Side-chain substitutions in a minibinder against a DUF4286 domain-containing protein

A phenylalanine juts from a strand of the target, a DUF4286 domain-containing protein, and several side chains of a 94-residue minibinder gather around its ring. The effects on binding described here are plausible, but they and the structures behind them are computed, not measured.

Target sequence: MFLYNVTTIVEDAAAERWLKWMEEVHIPQVMGTGKFVSHRLLRVLDSPNEGVTYCAQYVAAQMADYLDYQEKFAPALQADVNKHFENQFVAFRTLMEYID

Starting binder sequence: NDGGERLRMLPVISFEFSPKDPKRLKSAFQGPISNLSDQVEAILGEDFPEIAERVFEEMERTAAILEKLDDKEEMEALMTRMIERINAIIREIN

The two are predicted to dock like this:
Amino acid sequence: MFLYNVTTIVEDAAAERWLKWMEEVHIPQVMGTGKFVSHRLLRVLDSPNEGVTYCAQYVAAQMADYLDYQEKFAPALQADVNKHFENQFVAFRTLMEYID
Amino acid sequence: NDGGERLRMLPVISFEFSPKDPKRLKSAFQGPISNLSDQVEAILGEDFPEIAERVFEEMERTAAILEKLDDKEEMEALMTRMIERINAIIREIN
Repeated sequence: MFLYNVTTIVEDAAAERWLKWMEEVHIPQVMGTGKFVSHRLLRVLDSPNEGVTYCAQYVAAQMADYLDYQEKFAPALQADVNKHFENQFVAFRTLMEYID
Repeated sequence: NDGGERLRMLPVISFEFSPKDPKRLKSAFQGPISNLSDQVEAILGEDFPEIAERVFEEMERTAAILEKLDDKEEMEALMTRMIERINAIIREIN
């Protein structure tokens, strides 16, 4: 299984709107692709950076599910984030594999 | 990733930058560098301390250079090169 982690730093003024949009719109759309079996949304505490830091974590059963998501769905879904939150966030993405 | 589960970091790290104002870009890049450093320590620090140290050295070098830059294109290019080098370092685990 694979953990797709999206760390997003959102400016303070947009953080409440970001969280609501993430829970009500974006995460359901990502899960609706059928490529992930579970998700978590976390707020990172004690971050040294300005803004509010969130981690959206998605679990894919297989690497093929992650690769298919990246090819077919990720461009449109990521563009939609920019459409709603342009100039208000930075994101980075890490992929991890469960060892045990 | 802190719940006692064992994780391996894969060499496919990527960044996405929304801010276009150079004054905001410097702060916008330093936060992700710090957060990624925390992830590297959490995932690699115990099992692969030499790999983690090399990644930290790349991040420290990038942060120092970033502090001196004022041009958006140069900052983005710097971050891209850092990510490429870090991915190459992580690839050595396998």

The phenylalanine is target F92. The binder's two strands and their adjoining loops make backbone hydrogen bonds along the target from F89 to I99, while its first helix covers target I9, V90 and F92. Each mutant is made from, and compared with, the current lead, meaning the best design so far.

The first mutant carries P19I, in the loop after the binder's second strand, and is expected to be a much stronger binder. Proline touches target V90, whereas isoleucine lies against target N87 and Q88, and binder S18 gains a backbone hydrogen bond with N87. Removing the rigid proline ring probably lets the loop follow the target more closely. This mutant becomes the current lead.

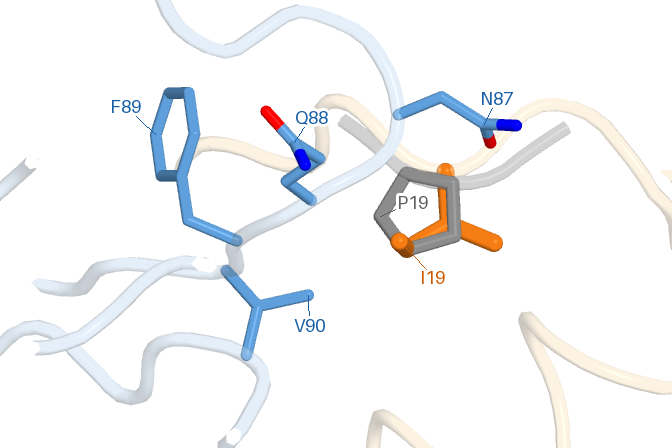
P19I, with the old side chain in gray, the new one in orange and target N87, Q88, F89 and V90 in blue. In every panel, a dashed line is a polar contact in that particular model; a bond that most other predictions lack is treated as absent in the text.

I19L, at the same position, is disfavored by the calculation. Leucine keeps target Q88 but trades N87 for V90, and neighboring binder K20 loses its salt bridge to target E86 and its hydrogen bond to N87. Moving a side-chain branch seems enough to unsettle the loop in this design, so isoleucine stays.

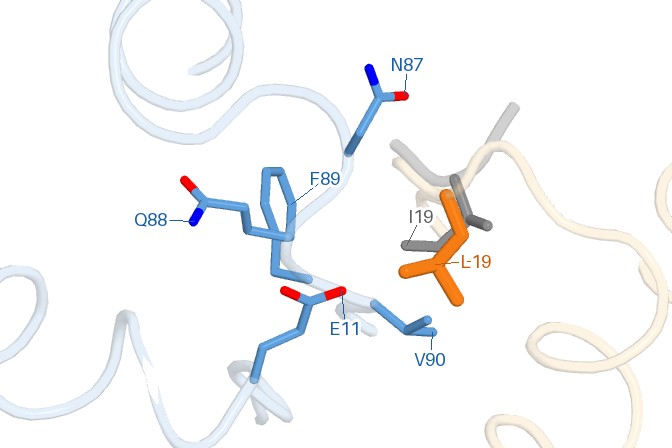
I19L beside target E11, N87, Q88, F89 and V90.

With R8Y, in the first strand, the design is expected to be a much weaker binder. Arginine forms a salt bridge and a backbone hydrogen bond with target E97 and rests against I99. The mutant cannot be placed reliably on the target, so tyrosine's contacts are unknown, but the lost positive charge is a likely cause. R8 is retained.

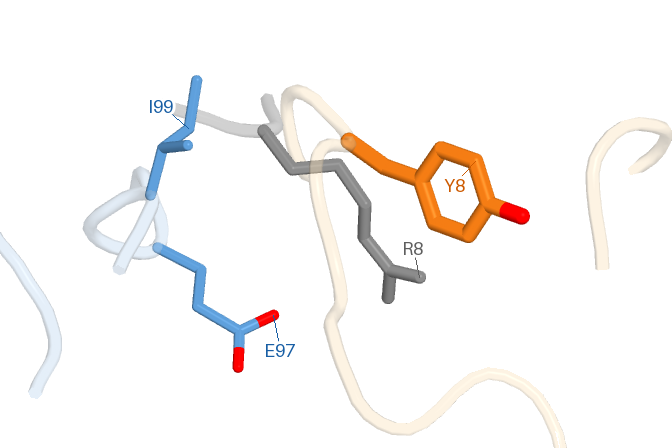
R8Y with target E97 and I99.

The calculation favors D2F, near the binder's N terminus. Aspartate has no lasting contact with the target, while phenylalanine settles onto target L3 and M96. Covering these nonpolar side chains with an aromatic ring plausibly extends the interface. D2F joins P19I in the current lead.

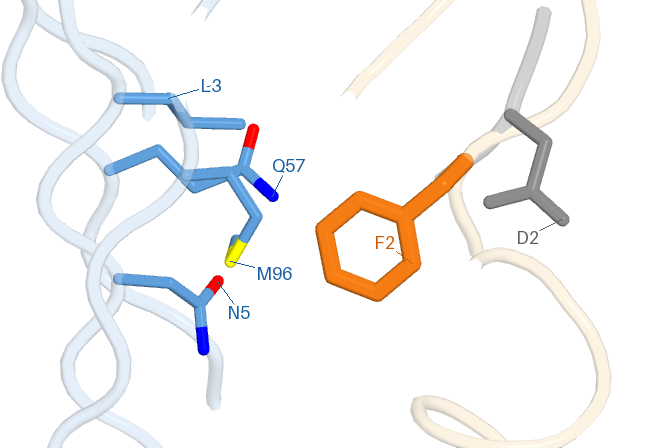
D2F near target L3, N5, Q57 and M96.

The pair I13H and F15W, just before and within the second strand, is strongly disfavored. Histidine keeps isoleucine's contact with target T94 and adds F92, which tryptophan touches as phenylalanine did. Binder N35 gains a hydrogen bond to target T7, but binder S18 loses those to target N82 and Q88. Crowding around F92 may shift the strand, though neither substitution can be blamed alone. Both are dropped.

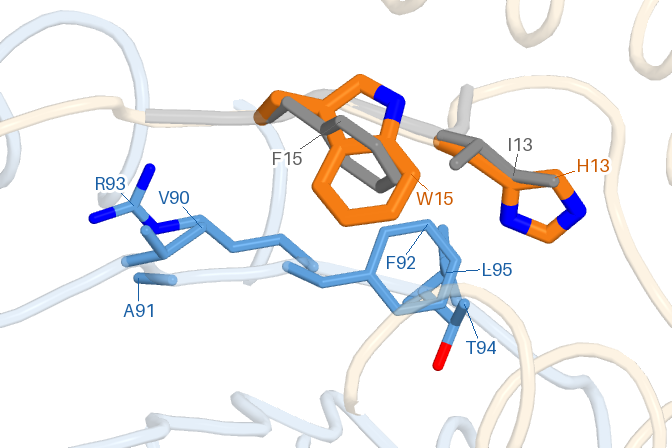
I13H and F15W along target residues V90 to L95.

Combining the loop substitutions R6M and D21A is expected to give a far weaker binder. R6 lies against target I99 and pairs with its backbone, while D21 has no stable partner on the target. With no dependable model of the mutant complex, the contacts cannot say which change is responsible. The current lead stands.

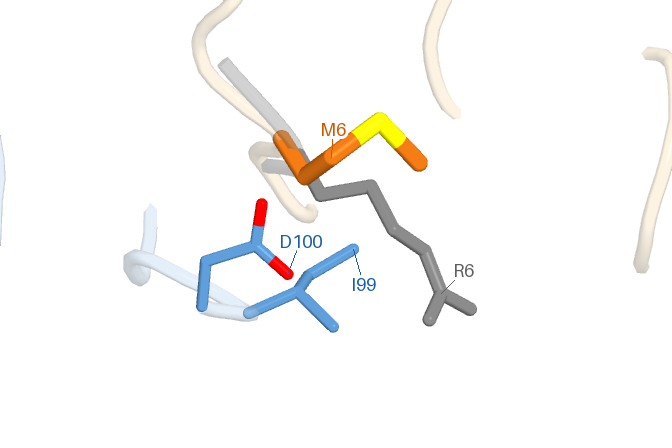
R6M next to target I99 and D100.

P32R, in the first helix, is heavily disfavored by the calculation and is set aside. Proline sits among target I9, V90 and F92, and the mutant yields no trustworthy arrangement. A long, charged side chain is probably hard to bury on this hydrophobic patch.

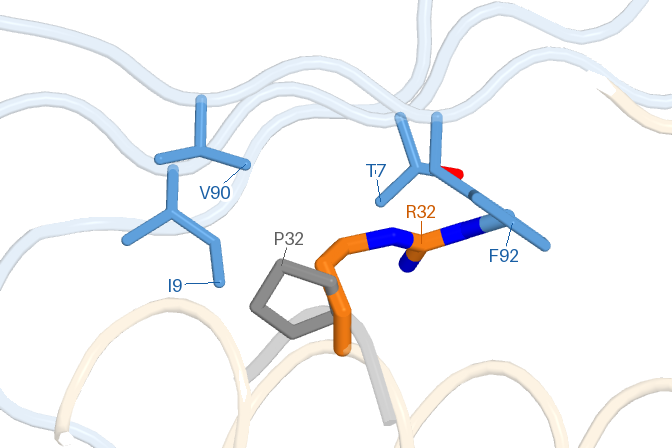
P32R facing target T7, I9, V90 and F92.

L7I, in the first strand, leaves predicted binding about the same. Both isomers contact target M96 and Y98, and isoleucine also reaches E97. Either shape appears to cover this surface adequately, and the current lead keeps leucine.

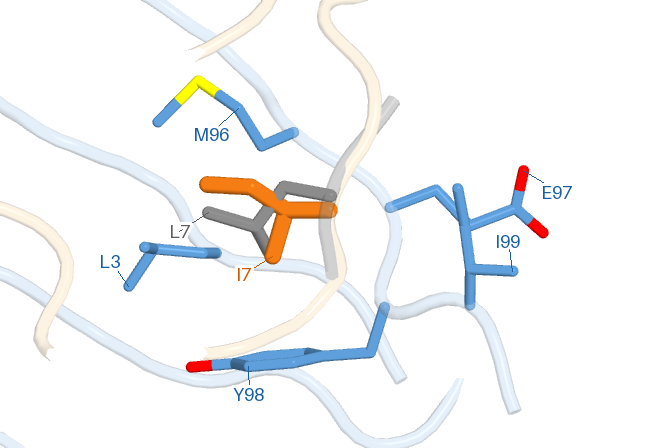
L7I with target L3, M96, E97, Y98 and I99.

The mutant with R24P, early in the first helix, is expected to be a much weaker binder. Arginine's salt bridge to target E11 disappears, and proline offers no lasting contact in return. Proline also constrains the backbone, so both charge and helix geometry may contribute. Arginine remains.

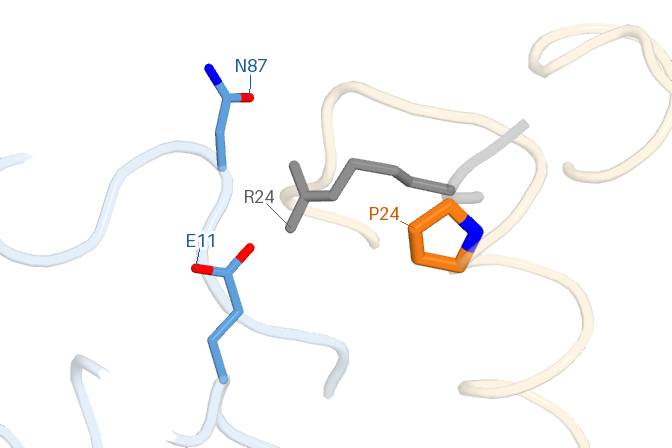
R24P near target E11 and N87.

The calculation is indifferent to L36V, farther along that helix. Leucine touches target F92, whereas valine meets I9 and V90. Elsewhere, binder E5 gains a salt bridge to target R40, while binder I13 and P32 lose contact with target T94 and V90 respectively. Gains and losses may cancel, and the substitution is not adopted.

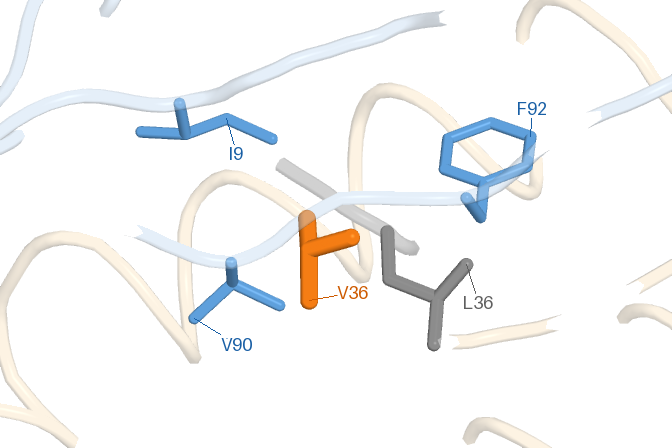
L36V, with the old binder laid onto the new pose, beside target I9, V90 and F92.

P32V is expected to make a stronger binder. Valine keeps proline's contacts with target V90 and F92, though not I9, and binder A28 now reaches V90 as well. Unlike arginine, valine is compact and nonpolar, and unlike proline it can donate a backbone hydrogen bond within the helix, which may help the helix seat itself. P32V enters the current lead.

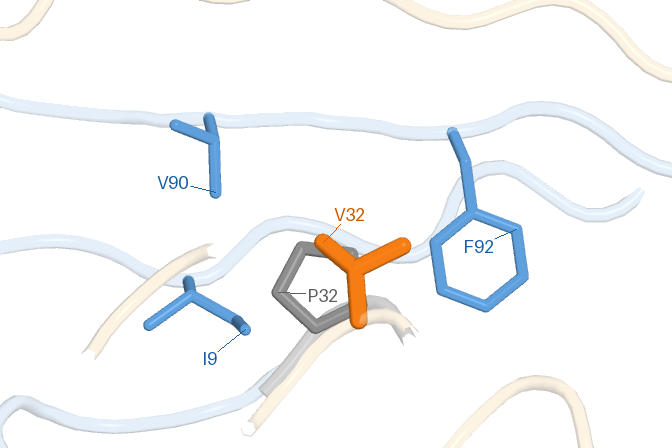
P32V against target I9, V90 and F92.

A28K, one helical turn earlier, is neither favored nor disfavored. Alanine touches only target V90; lysine adds I9 and forms a salt bridge with E11. That glutamate is already paired with binder R24, so another positive charge may add little. More contacts need not mean a better prediction, and alanine stays.

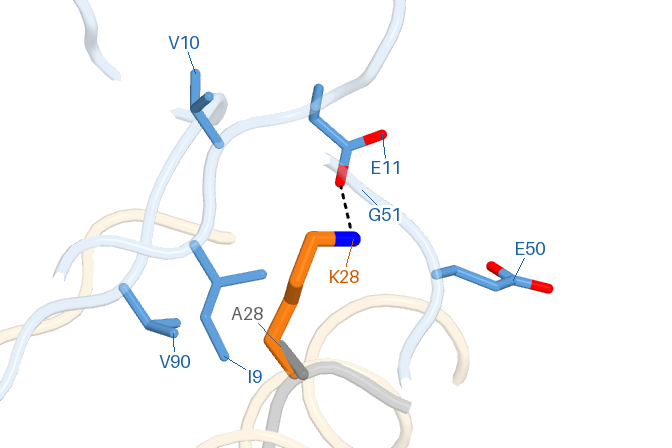
A28K among target I9, E11, E50 and V90.

I19L, made this time in the lead that includes D2F and P32V, is expected to bind about equally well. Here isoleucine contacts target F89 and V90, while leucine meets E11, N87, Q88 and V90. Binder K20 loses nothing, suggesting that leucine's earlier cost depended on the surrounding design. The current lead retains isoleucine.

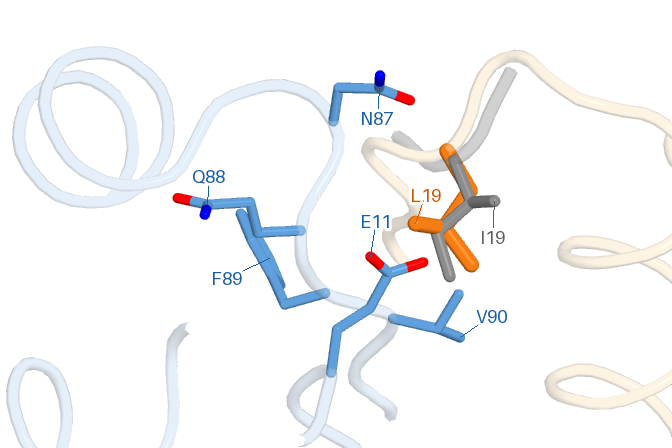
I19L with target E11 and residues N87 to V90.

I90L, in the binder's third helix, makes no appreciable difference to the calculation. Neither side chain engages the target steadily, so a conservative swap here has little to alter. It is not carried forward.

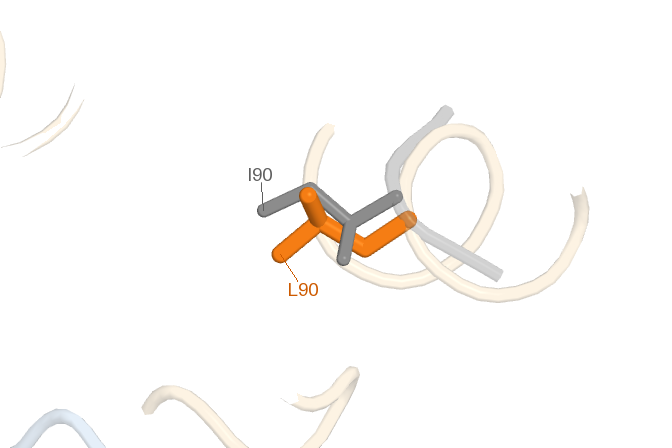
I90L, with no target residue close enough to be drawn.

A weaker binder is expected from M9D, in the first strand. Methionine only grazes target T94, L95 and M96, but aspartate brings a negative charge close to target E97. Repulsion probably outweighs a new backbone hydrogen bond between binder I13 and target R93. Even a lightly engaged position can be sensitive to charge, and methionine is kept.

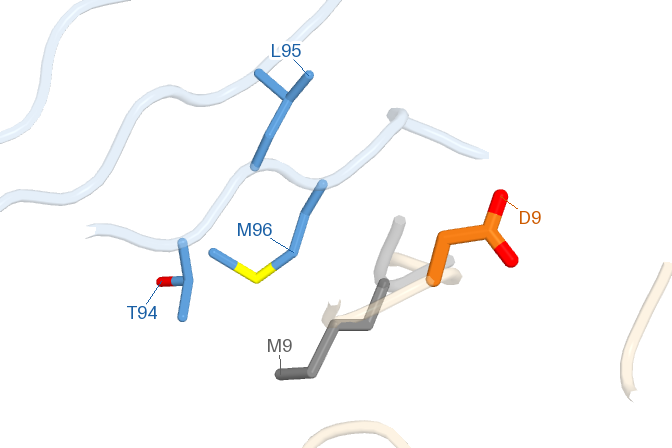
M9D alongside target T94, L95 and M96.

R24K comes out level with the current lead in the calculation. Lysine preserves arginine's salt bridge to target E11. Set beside the proline result, this suggests that the position needs a positive, helix-compatible residue more than arginine in particular. The lead is unchanged.

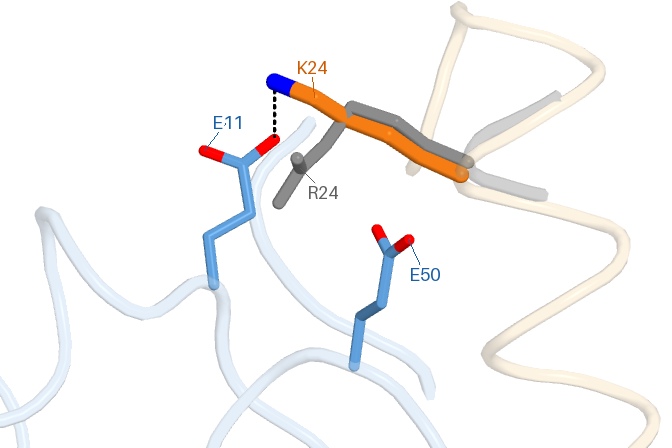
R24K with target E11 and E50.

Together, S14T in the second strand and E73D in the third helix have little effect on predicted binding. Threonine makes the same backbone hydrogen bond with target R93 as serine, and neither acid at binder position 73 has a steady target contact. Neither substitution is taken up.

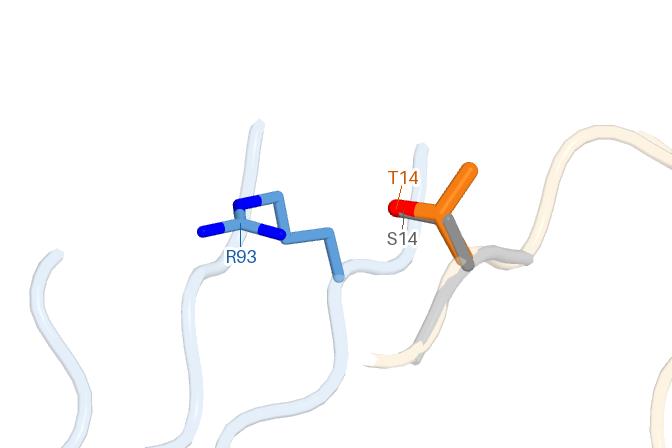
S14T opposite target R93.

The mutant combining F15I in the second strand with F29L in the first helix is favored by the calculation. The old rings merely brush the target, F15 at A91 and F92, and F29 at V90. Isoleucine now rests on target V90 and F92 and leucine on V90, although binder F17 loses its V90 contact. Binder I19 also gains a backbone hydrogen bond with target F89. The smaller side chains may allow a closer fit, but their separate contributions are unknown. Both pass into the current lead.

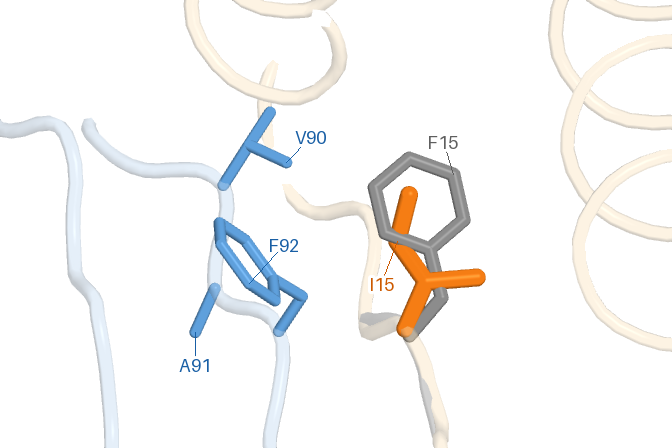
F15I over target V90, A91 and F92.

S14T on its own is expected to give neither a stronger nor a weaker binder. The hydrogen bond to target R93 again persists, as suits an interaction made by the main chain. Serine stays.

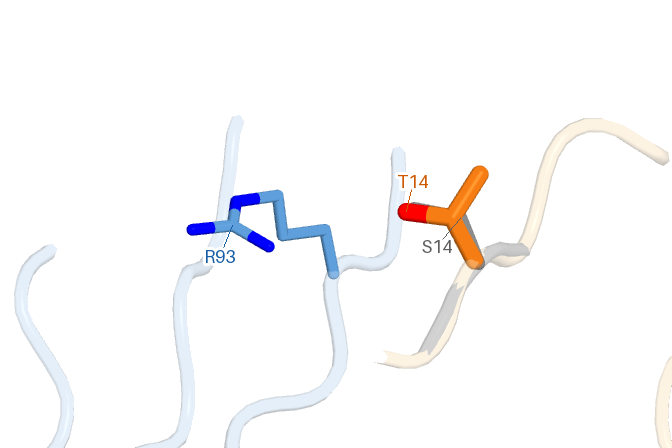
S14T beside target R93.

The best design overall carries D2F, F15I, P19I, F29L and P32V. It is expected to be a much stronger binder than the starting design, and its interface is modelled with confidence.

Final binder sequence: NFGGERLRMLPVISIEFSIKDPKRLKSALQGVISNLSDQVEAILGEDFPEIAERVFEEMERTAAILEKLDDKEEMEALMTRMIERINAIIREIN

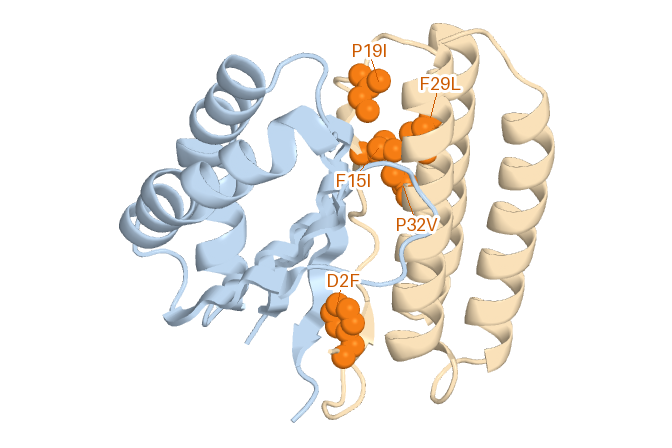
The whole final complex, with the target in pale blue, the binder in pale orange and the side chains that differ from the start as orange spheres.

For this target, the predictions favor a binder that pairs its backbone with the stretch from target N87 to I99 and covers the nonpolar surface beside it. Around target V90 and F92, they prefer aliphatic side chains of modest size: valine at binder position 32, isoleucine at 15 together with leucine at 29, and leucine or valine at 36. Isoleucine at binder position 19 suits the target's N87 to V90 segment, with leucine matching it in only one of two settings. Near target M96, phenylalanine at binder position 2 and leucine or isoleucine at 7 extend the hydrophobic cover.

The predictions also favor positive charges facing the target's glutamates: binder R8 at E97, arginine or lysine at position 24 at E11, and probably K20 at E86. They argue against proline at binder positions 19 and 24, tyrosine at 8, aspartate at 9, arginine at 32, and the combinations I13H with F15W and R6M with D21A. Conservative swaps away from the interface, or where only the backbone makes contact, are expected to change little.